The target is a DUF1642 domain-containing protein from Companilactobacillus.

Target sequence: MKYKLKLDYTADELKELKELSKVCASPMTAVWLVVDSENDDDMFIKLQAKYNAIEHEDEFNFMADINNVVMGTAIFPEKEYVVHDKVTDQYIYYSIKRIGLFWGQSGAKIPYKNTKKWWLSINPAYEPMLVEADNEEY

Starting minibinder sequence: SKLTEAILSVDLEGDVGKLMNYVKNQEQSLLALLFYPKFLKIKKVKDPEERERRLKELKEEFAKKVKESEERNQ

This is the structural model for those sequences.
């Protein structure tokens, strides 16, 4: 069973956690990069700010999260979203047949899921219509 | 325990990361990760007497946490 991150992270913080897992082979090096203020080349500034802002009760869980991210045992759920137009009650779906995205009524199929960054790279106007996808299918 | 003895023998001029060689389980490993940055901050204290005072206090706190962890897991 994969480790679920214990603290809540912003999208920017999750991006830094992913980068941390790519550049560090050991949890000790990763912790040093996050907490050492003199080593802030802007790579991990959001995580450093988070470390300095968390309460004492959360310090242990923060270290556990970093350890599991670096060791490759952590789930990295980039939150996935569907696009929902509440006015028309339509979602965006993917058609394998047409090789593309299309708007459709709710309830017929599973709406297309992707990260917030991906959706906004397609059309920034989607932002107010993004709804977090459930972990469960259907 | 060997980890407790290692903690009390920490030398800031040495490699504090070598404490990881003495951890026996994940809880001890996470305690080491929690305390590691605190040792790094003490290295930056310019007054040698204050630095040694803080080091002594940090060692005692870390060793206490490790001992409490060992007792919970018996």
């Amino acid at each position: 069973m994969k480790y679920k991150l214990k603290l809540d992270y912003t999208a920017d913080e999750l991006k830094e956690l992913k980068e941390l897992s790519k550049v560090c082979a050991s949890p000790m090096t990763a912790v040093w990069l996050v907490v050492d203020s003199e080593n802030d080349d802007d790579m991990f500034i959001k995580l450093q700010a988070k470390y300095n802002a968390i309460e004492h009760e959360d310090e242990f869980n923060f270290m556990a999260d970093i350890n599991n991210v670096v060791m490759g045992t952590a789930i990295f759920p980039e939150k996935e979203y569907v696009v929902h137009d509440k006015v028309t009650d339509q979602y965006i779906y993917y058609s394998i047949k047409r090789i593309g995205l299309f708007w459709g009524q709710s309830g017929a199929k599973i709406p297309y899921k992707n990260t917030k960054k991906w959706w906004l790279s397609i059309n920034p106007a989607y932002e107010p219509m993004l709804v977090e996808a459930d972990n469960e299918e259907y | 325990s060997k980890l407790t003895e290692a903690i009390l023998s920490v030398d800031l001029e040495g490699d504090v990361g070598k404490l990881m060689n003495y951890v026996k389980n994940q809880e001890q490993s996470l305690l080491a990760l929690l305390f590691y940055p605190k040792f790094l901050k003490i290295k930056k204290v310019k007054d040698p007497e204050e630095r040694e005072r803080r080091l002594k206090e940090l060692k005692e706190e870390f060793a206490k946490k490790v001992k409490e962890s060992e007792e919970r897991n018996q």

All structures and effects on binding are computed rather than measured, and reflect how a structure prediction model judges the interface.

## Variant 1: Y36R

Y36R, in the binder's third helix, is predicted to bind worse than the starting design, which remains the incumbent. The change trades an aromatic ring for a flexible, positively charged side chain. Neither design is placed reliably on the target, so contacts cannot explain the loss.

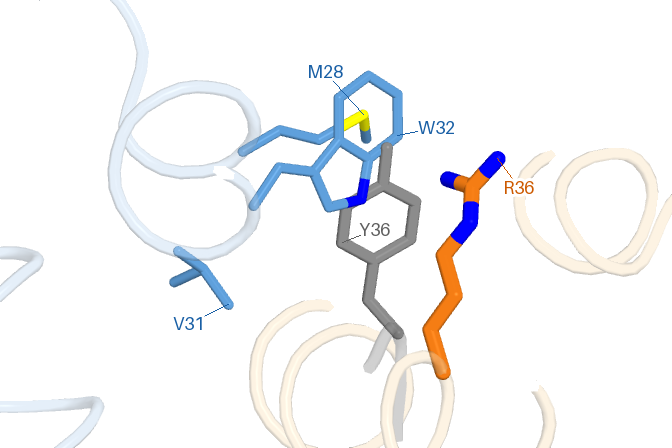
Y36R with target Met28, Val31 and Trp32; close-ups show the old side chain in gray, the new in orange and target residues in blue. Dashes in these pictures mark polar contacts in a single prediction; a bond that most other predictions lack is treated as absent in the text.

## Variant 2: L34A

L34A leaves predicted affinity about the same and is not kept. Alanine removes most of a hydrophobic side chain from helix 3, but with the binding mode uncertain before and after, this says little about the leucine's role.

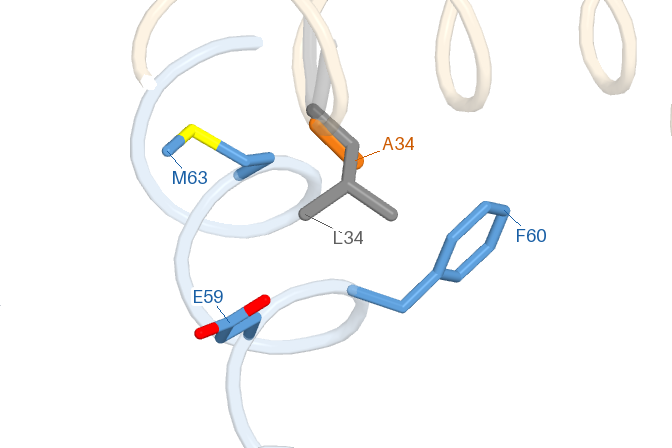
L34A with target Glu59, Phe60 and Met63.

## Variant 3: L33Y and K38Y

Together, L33Y and K38Y underperform in silico and are dropped. Helix 3 gains two bulky rings and loses a positive charge. The model still finds no dependable docking arrangement, and neither change can be blamed individually.

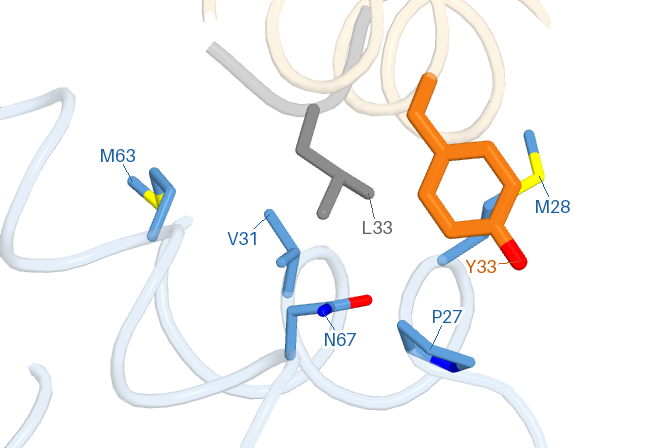
L33Y with target Pro27, Met28, Val31, Met63 and Asn67.

## Variant 4: Y36I

With Y36I, the design is less likely to bind, by the model, and the incumbent stands. There are no trustworthy contacts to compare. Since both a charged and an aliphatic replacement fall short of tyrosine, binder position 36 may prefer a ring.

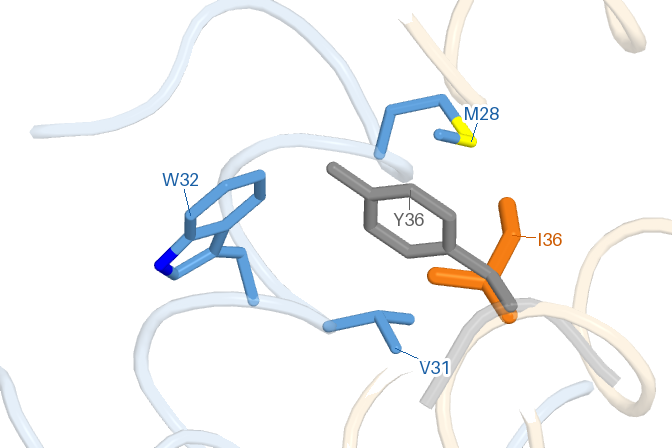
Y36I with target Met28, Val31 and Trp32.

## Variant 5: S29T and Y36F

The combination of S29T and Y36F is predicted to bind better and becomes the incumbent. The binder now has a defined placement, with its Phe36 against target Met28 and Trp32, while its Thr29 makes no consistent contact.

Phenylalanine keeps the ring without the hydroxyl, which suits these nonpolar neighbors. That makes Y36F the more obvious contributor, but the variant does not separate the two changes.

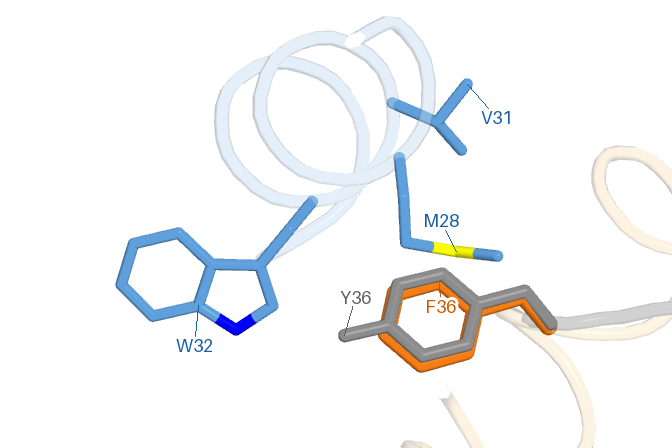
Y36F with target Met28, Val31 and Trp32.

## Variant 6: P37A

P37A increases predicted affinity sharply and is carried forward. The binder's Pro37 rests against target Val31, Val35 and Tyr51, whereas alanine only grazes these residues and Met63. New packing appears around it: binder Phe36 reaches target Val31, and binder Leu40 and Lys41 meet target Val35.

Proline lacks the backbone amide hydrogen needed for regular helical bonding. A small, helix-favoring alanine plausibly lets helix 3 settle so that its neighbors engage.

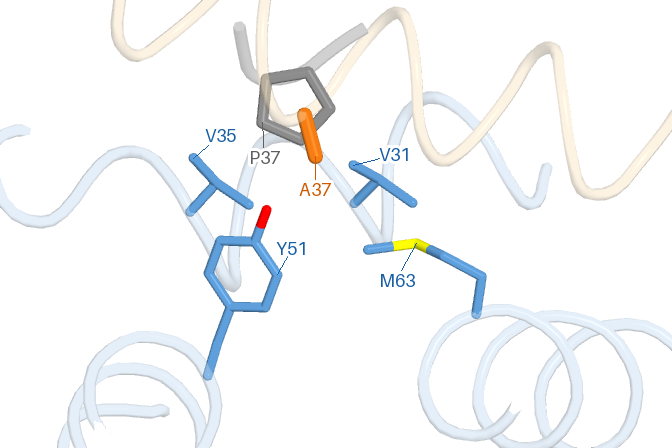
P37A with target Val31, Val35, Tyr51 and Met63.

## Variant 7: L40I

L40I is predicted to be tolerated, with no gain, so leucine stays. Both side chains lie against target Trp32 and Val35. Isoleucine also reaches target Asp36, and binder Ala37 sits more firmly on target Val35. Either isomer appears to cover this hydrophobic patch adequately.

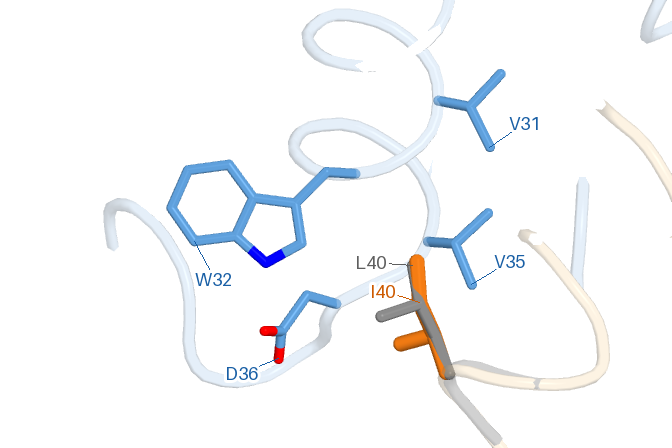
L40I with target Val31, Trp32, Val35 and Asp36.

## Variant 8: A37V

A37V is predicted to be severely damaging and is rejected. Valine presses on target Val31, Val35, Tyr51 and Met63, which alanine only brushes. However, binder Leu33 loses target Met63, and binder Leu40 and Lys41 lose target Val35.

The branched side chain probably props the helix away from the surface. As with proline, closer packing at this position comes with less packing around it.

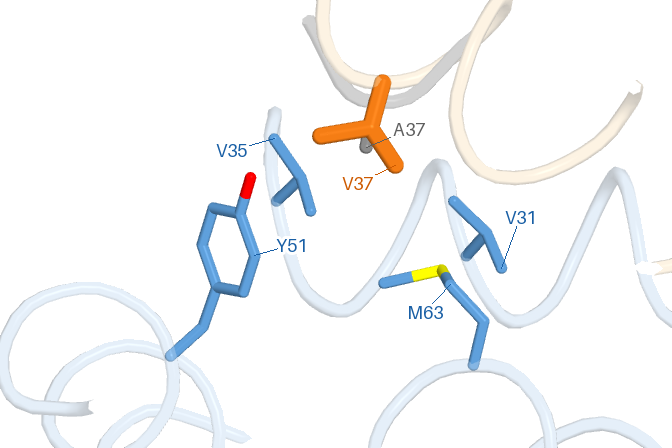
A37V with target Val31, Val35, Tyr51 and Met63.

## Variant 9: G17V and K38F

When G17V and K38F are combined, predicted affinity decreases, and neither is kept. In binder helix 2, Val17 leans on target Met28, which glycine scarcely reaches. Binder Phe38 stays beside target Glu59 but cannot form lysine's salt bridge to it. Losing that charge pair is a plausible cost, although G17V may also contribute.

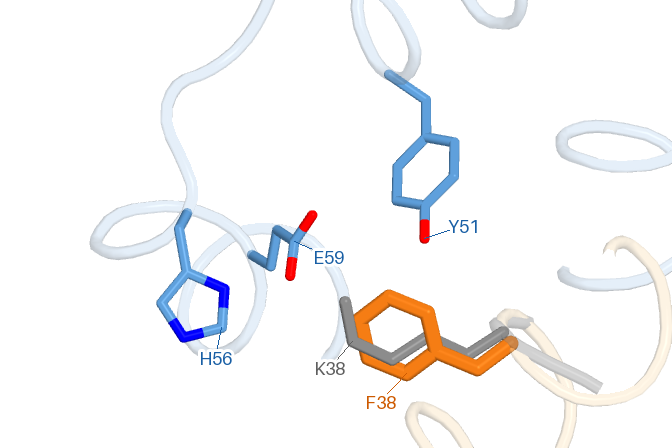
K38F with target Tyr51, His56 and Glu59.

## Variant 10: L31G and L33A

L31G with L33A is predicted to bind far worse and is discarded. In the incumbent, binder Leu31 contacts target Phe60, and binder Leu33 spans target Pro27, Met28, Val31, Met63 and Asn67. Without both leucines, the model can no longer place the binder reliably.

Lost hydrophobic packing is a likely cause, and glycine may also loosen the helix. The share of each change is unresolved.

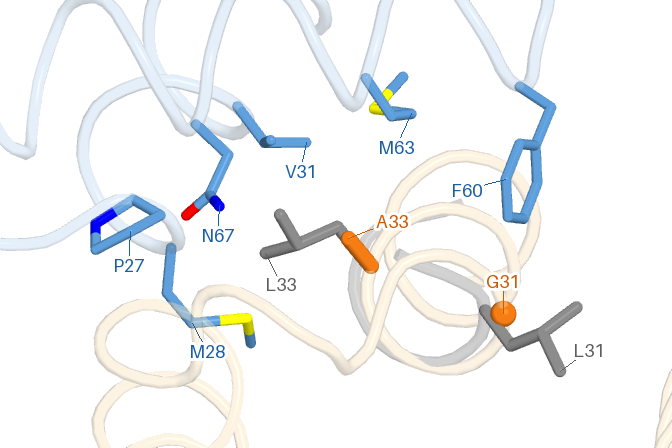
L31G and L33A, laid onto the incumbent's pose, with target Pro27, Met28, Val31, Phe60, Met63 and Asn67.

## Variant 11: L31Y

L31Y performs on a par with the incumbent in silico and is not adopted. Tyrosine meets target Phe60 as leucine does, suggesting room for either large side chain. Added packing of binder Ala37 on target Val35, and binder Lys44 on target Glu38, brings no evident benefit.

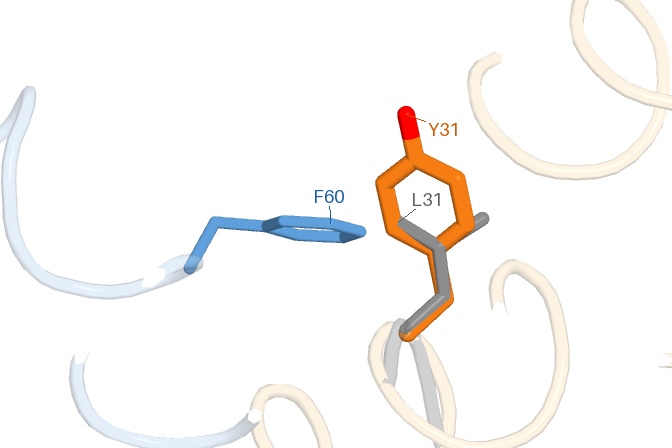
L31Y with target Phe60.

## Variant 12: L30I

L30I is predicted to be advantageous and joins the incumbent. Isoleucine keeps leucine's contacts with target Phe60, Met63 and Ala64 but gives up the polar Asn67. Elsewhere, binder Glu27 now lies against target Phe60, and binder Ala37 against target Met63. A side chain that branches nearer the backbone may fit this nonpolar patch better and help seat the helix.

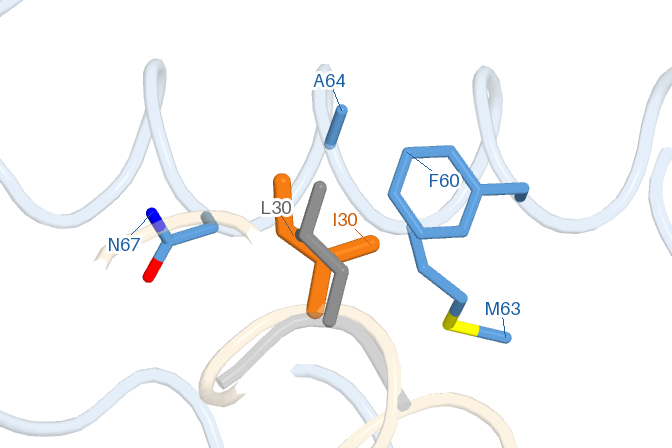
L30I with target Phe60, Met63, Ala64 and Asn67.

## Variant 13: I30V

After I30V, predicted affinity is essentially unchanged, and isoleucine is retained. Valine covers the same target residues, Phe60, Met63 and Ala64. Both side chains branch at the beta carbon, so shape may matter more here than isoleucine's extra carbon.

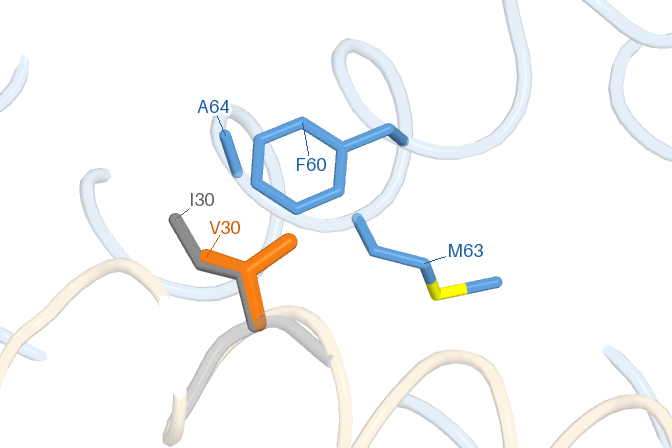
I30V with target Phe60, Met63 and Ala64.

## Variant 14: K44Y

K44Y is about as likely to bind as the incumbent, by the model, and is set aside. Both side chains lie along target Asp36 and Glu38, but lysine's salt bridge to Asp36 becomes a hydrogen bond. Binder Lys41 also gains a hydrogen bond to the backbone of target Val35. These polar contacts may offset the lost charge pair.

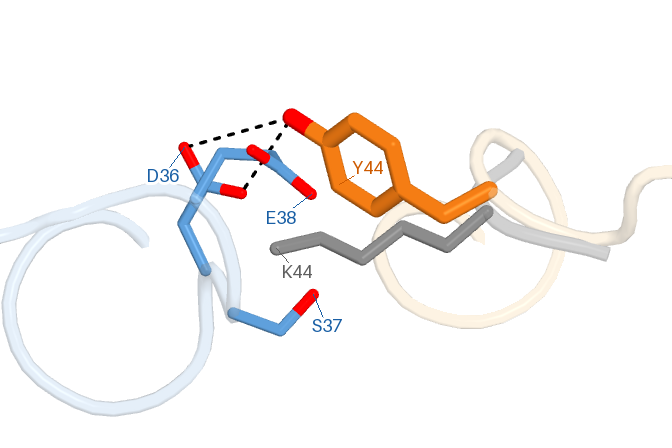
K44Y with target Asp36, Ser37 and Glu38.

## Variant 15: V16A and L33M

V16A and L33M are jointly predicted to be neutral and are not carried forward. Binder position 16 only skims target Met28 in either form. Binder Met33 keeps target Pro27, Val31, Met63 and Asn67, exchanging Met28 for Ile66.

Packing of binder Ala37 on target Met63 and binder Lys41 on target Tyr51 is lost. Even so, flexible, nonpolar methionine seems an adequate substitute in this pairing.

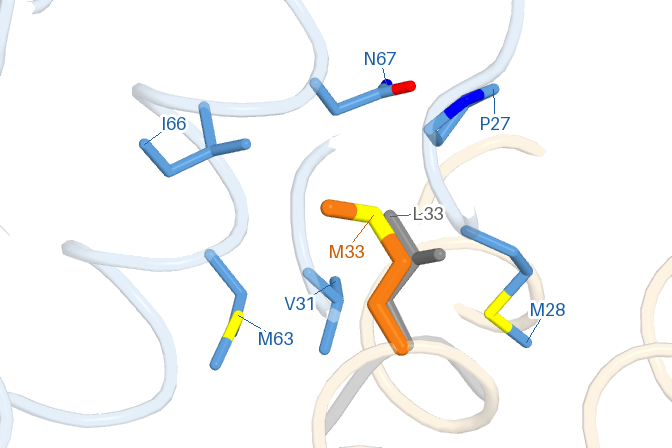
L33M with target Pro27, Met28, Val31, Met63, Ile66 and Asn67.

## Variant 16: F36Y and K41A

F36Y with K41A roughly matches the incumbent in silico and does not replace it. Tyrosine preserves the ring's contacts with target Met28, Val31 and Trp32. Alanine gives up lysine's packing on target Val35 and Tyr51 and its hydrogen bond to Asn52, while binder Ala37 loses its packing on target Met63.

Unless the changes offset each other, the hydroxyl is acceptable in this background and the lysine's contacts are dispensable.

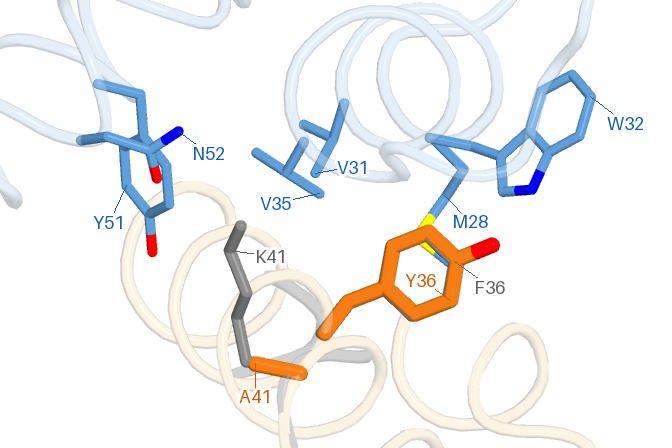
F36Y and K41A with target Met28, Val31, Trp32, Val35, Tyr51 and Asn52.

## Variant 17: M20V

M20V makes little difference to predicted affinity, so methionine stays. From binder helix 2, the shorter valine still reaches target Met28, suggesting that this contact does not need a long side chain.

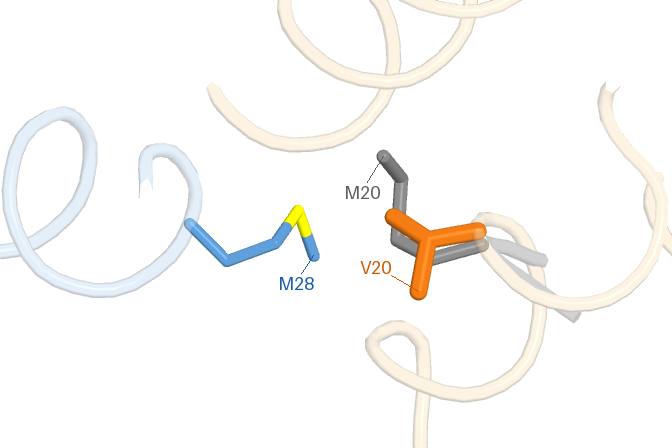
M20V with target Met28.

## Variant 18: M20W

M20W is predicted to bind about equally well and is not kept. Despite its bulk, tryptophan contacts only target Met28, as methionine does. Binder position 20 appears to accept hydrophobic residues of very different sizes.

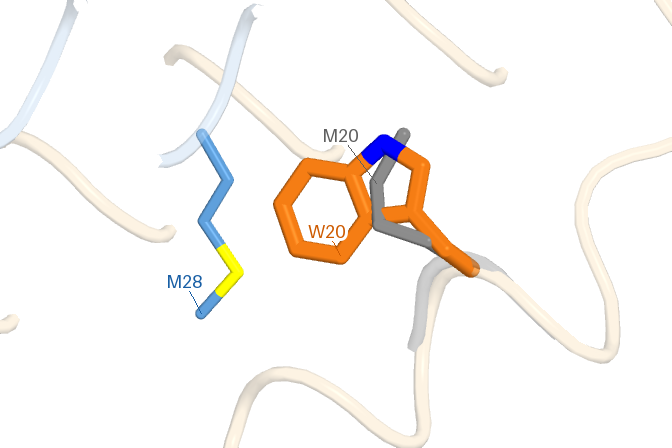
M20W with target Met28.

## Final design and target preferences

The best design is variant 12, which carries S29T, Y36F, P37A and L30I. It is predicted to bind far better than the start, with a confidently modelled interface.

Final sequence: SKLTEAILSVDLEGDVGKLMNYVKNQEQTILALLFFAKFLKIKKVKDPEERERRLKELKEEFAKKVKESEERNQ

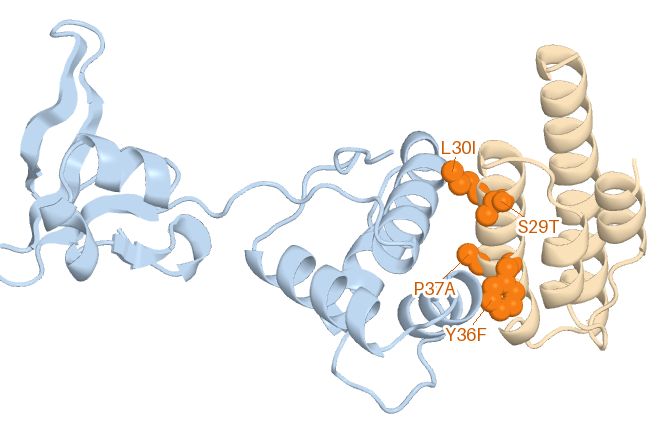
The final complex, with the target in pale blue, the binder in pale orange and side chains that differ from the start as orange spheres.

The predictions favor a binder helix that lays a hydrophobic face across the target's helices. Binder position 37 shows the strongest preference, for a small alanine facing target Val31, Val35, Tyr51 and Met63. Binder position 36 favors an aromatic ring against target Met28, Val31 and Trp32, and position 30 favors isoleucine or valine against target Phe60, Met63 and Ala64. Leucines at binder positions 31, 33 and 40 extend this face, with tyrosine, methionine and isoleucine tolerated, respectively.

Binder Lys38 and Lys44 pair with target Glu59 and Asp36, although a hydrogen-bonding tyrosine serves as well at position 44. Binder positions 20 and 41 appear permissive.

The predictions disfavor proline or valine at binder position 37 and arginine or isoleucine at 36. On the weaker evidence of paired changes, they also argue against an aromatic residue at 38 and against trimming 31 and 33 together.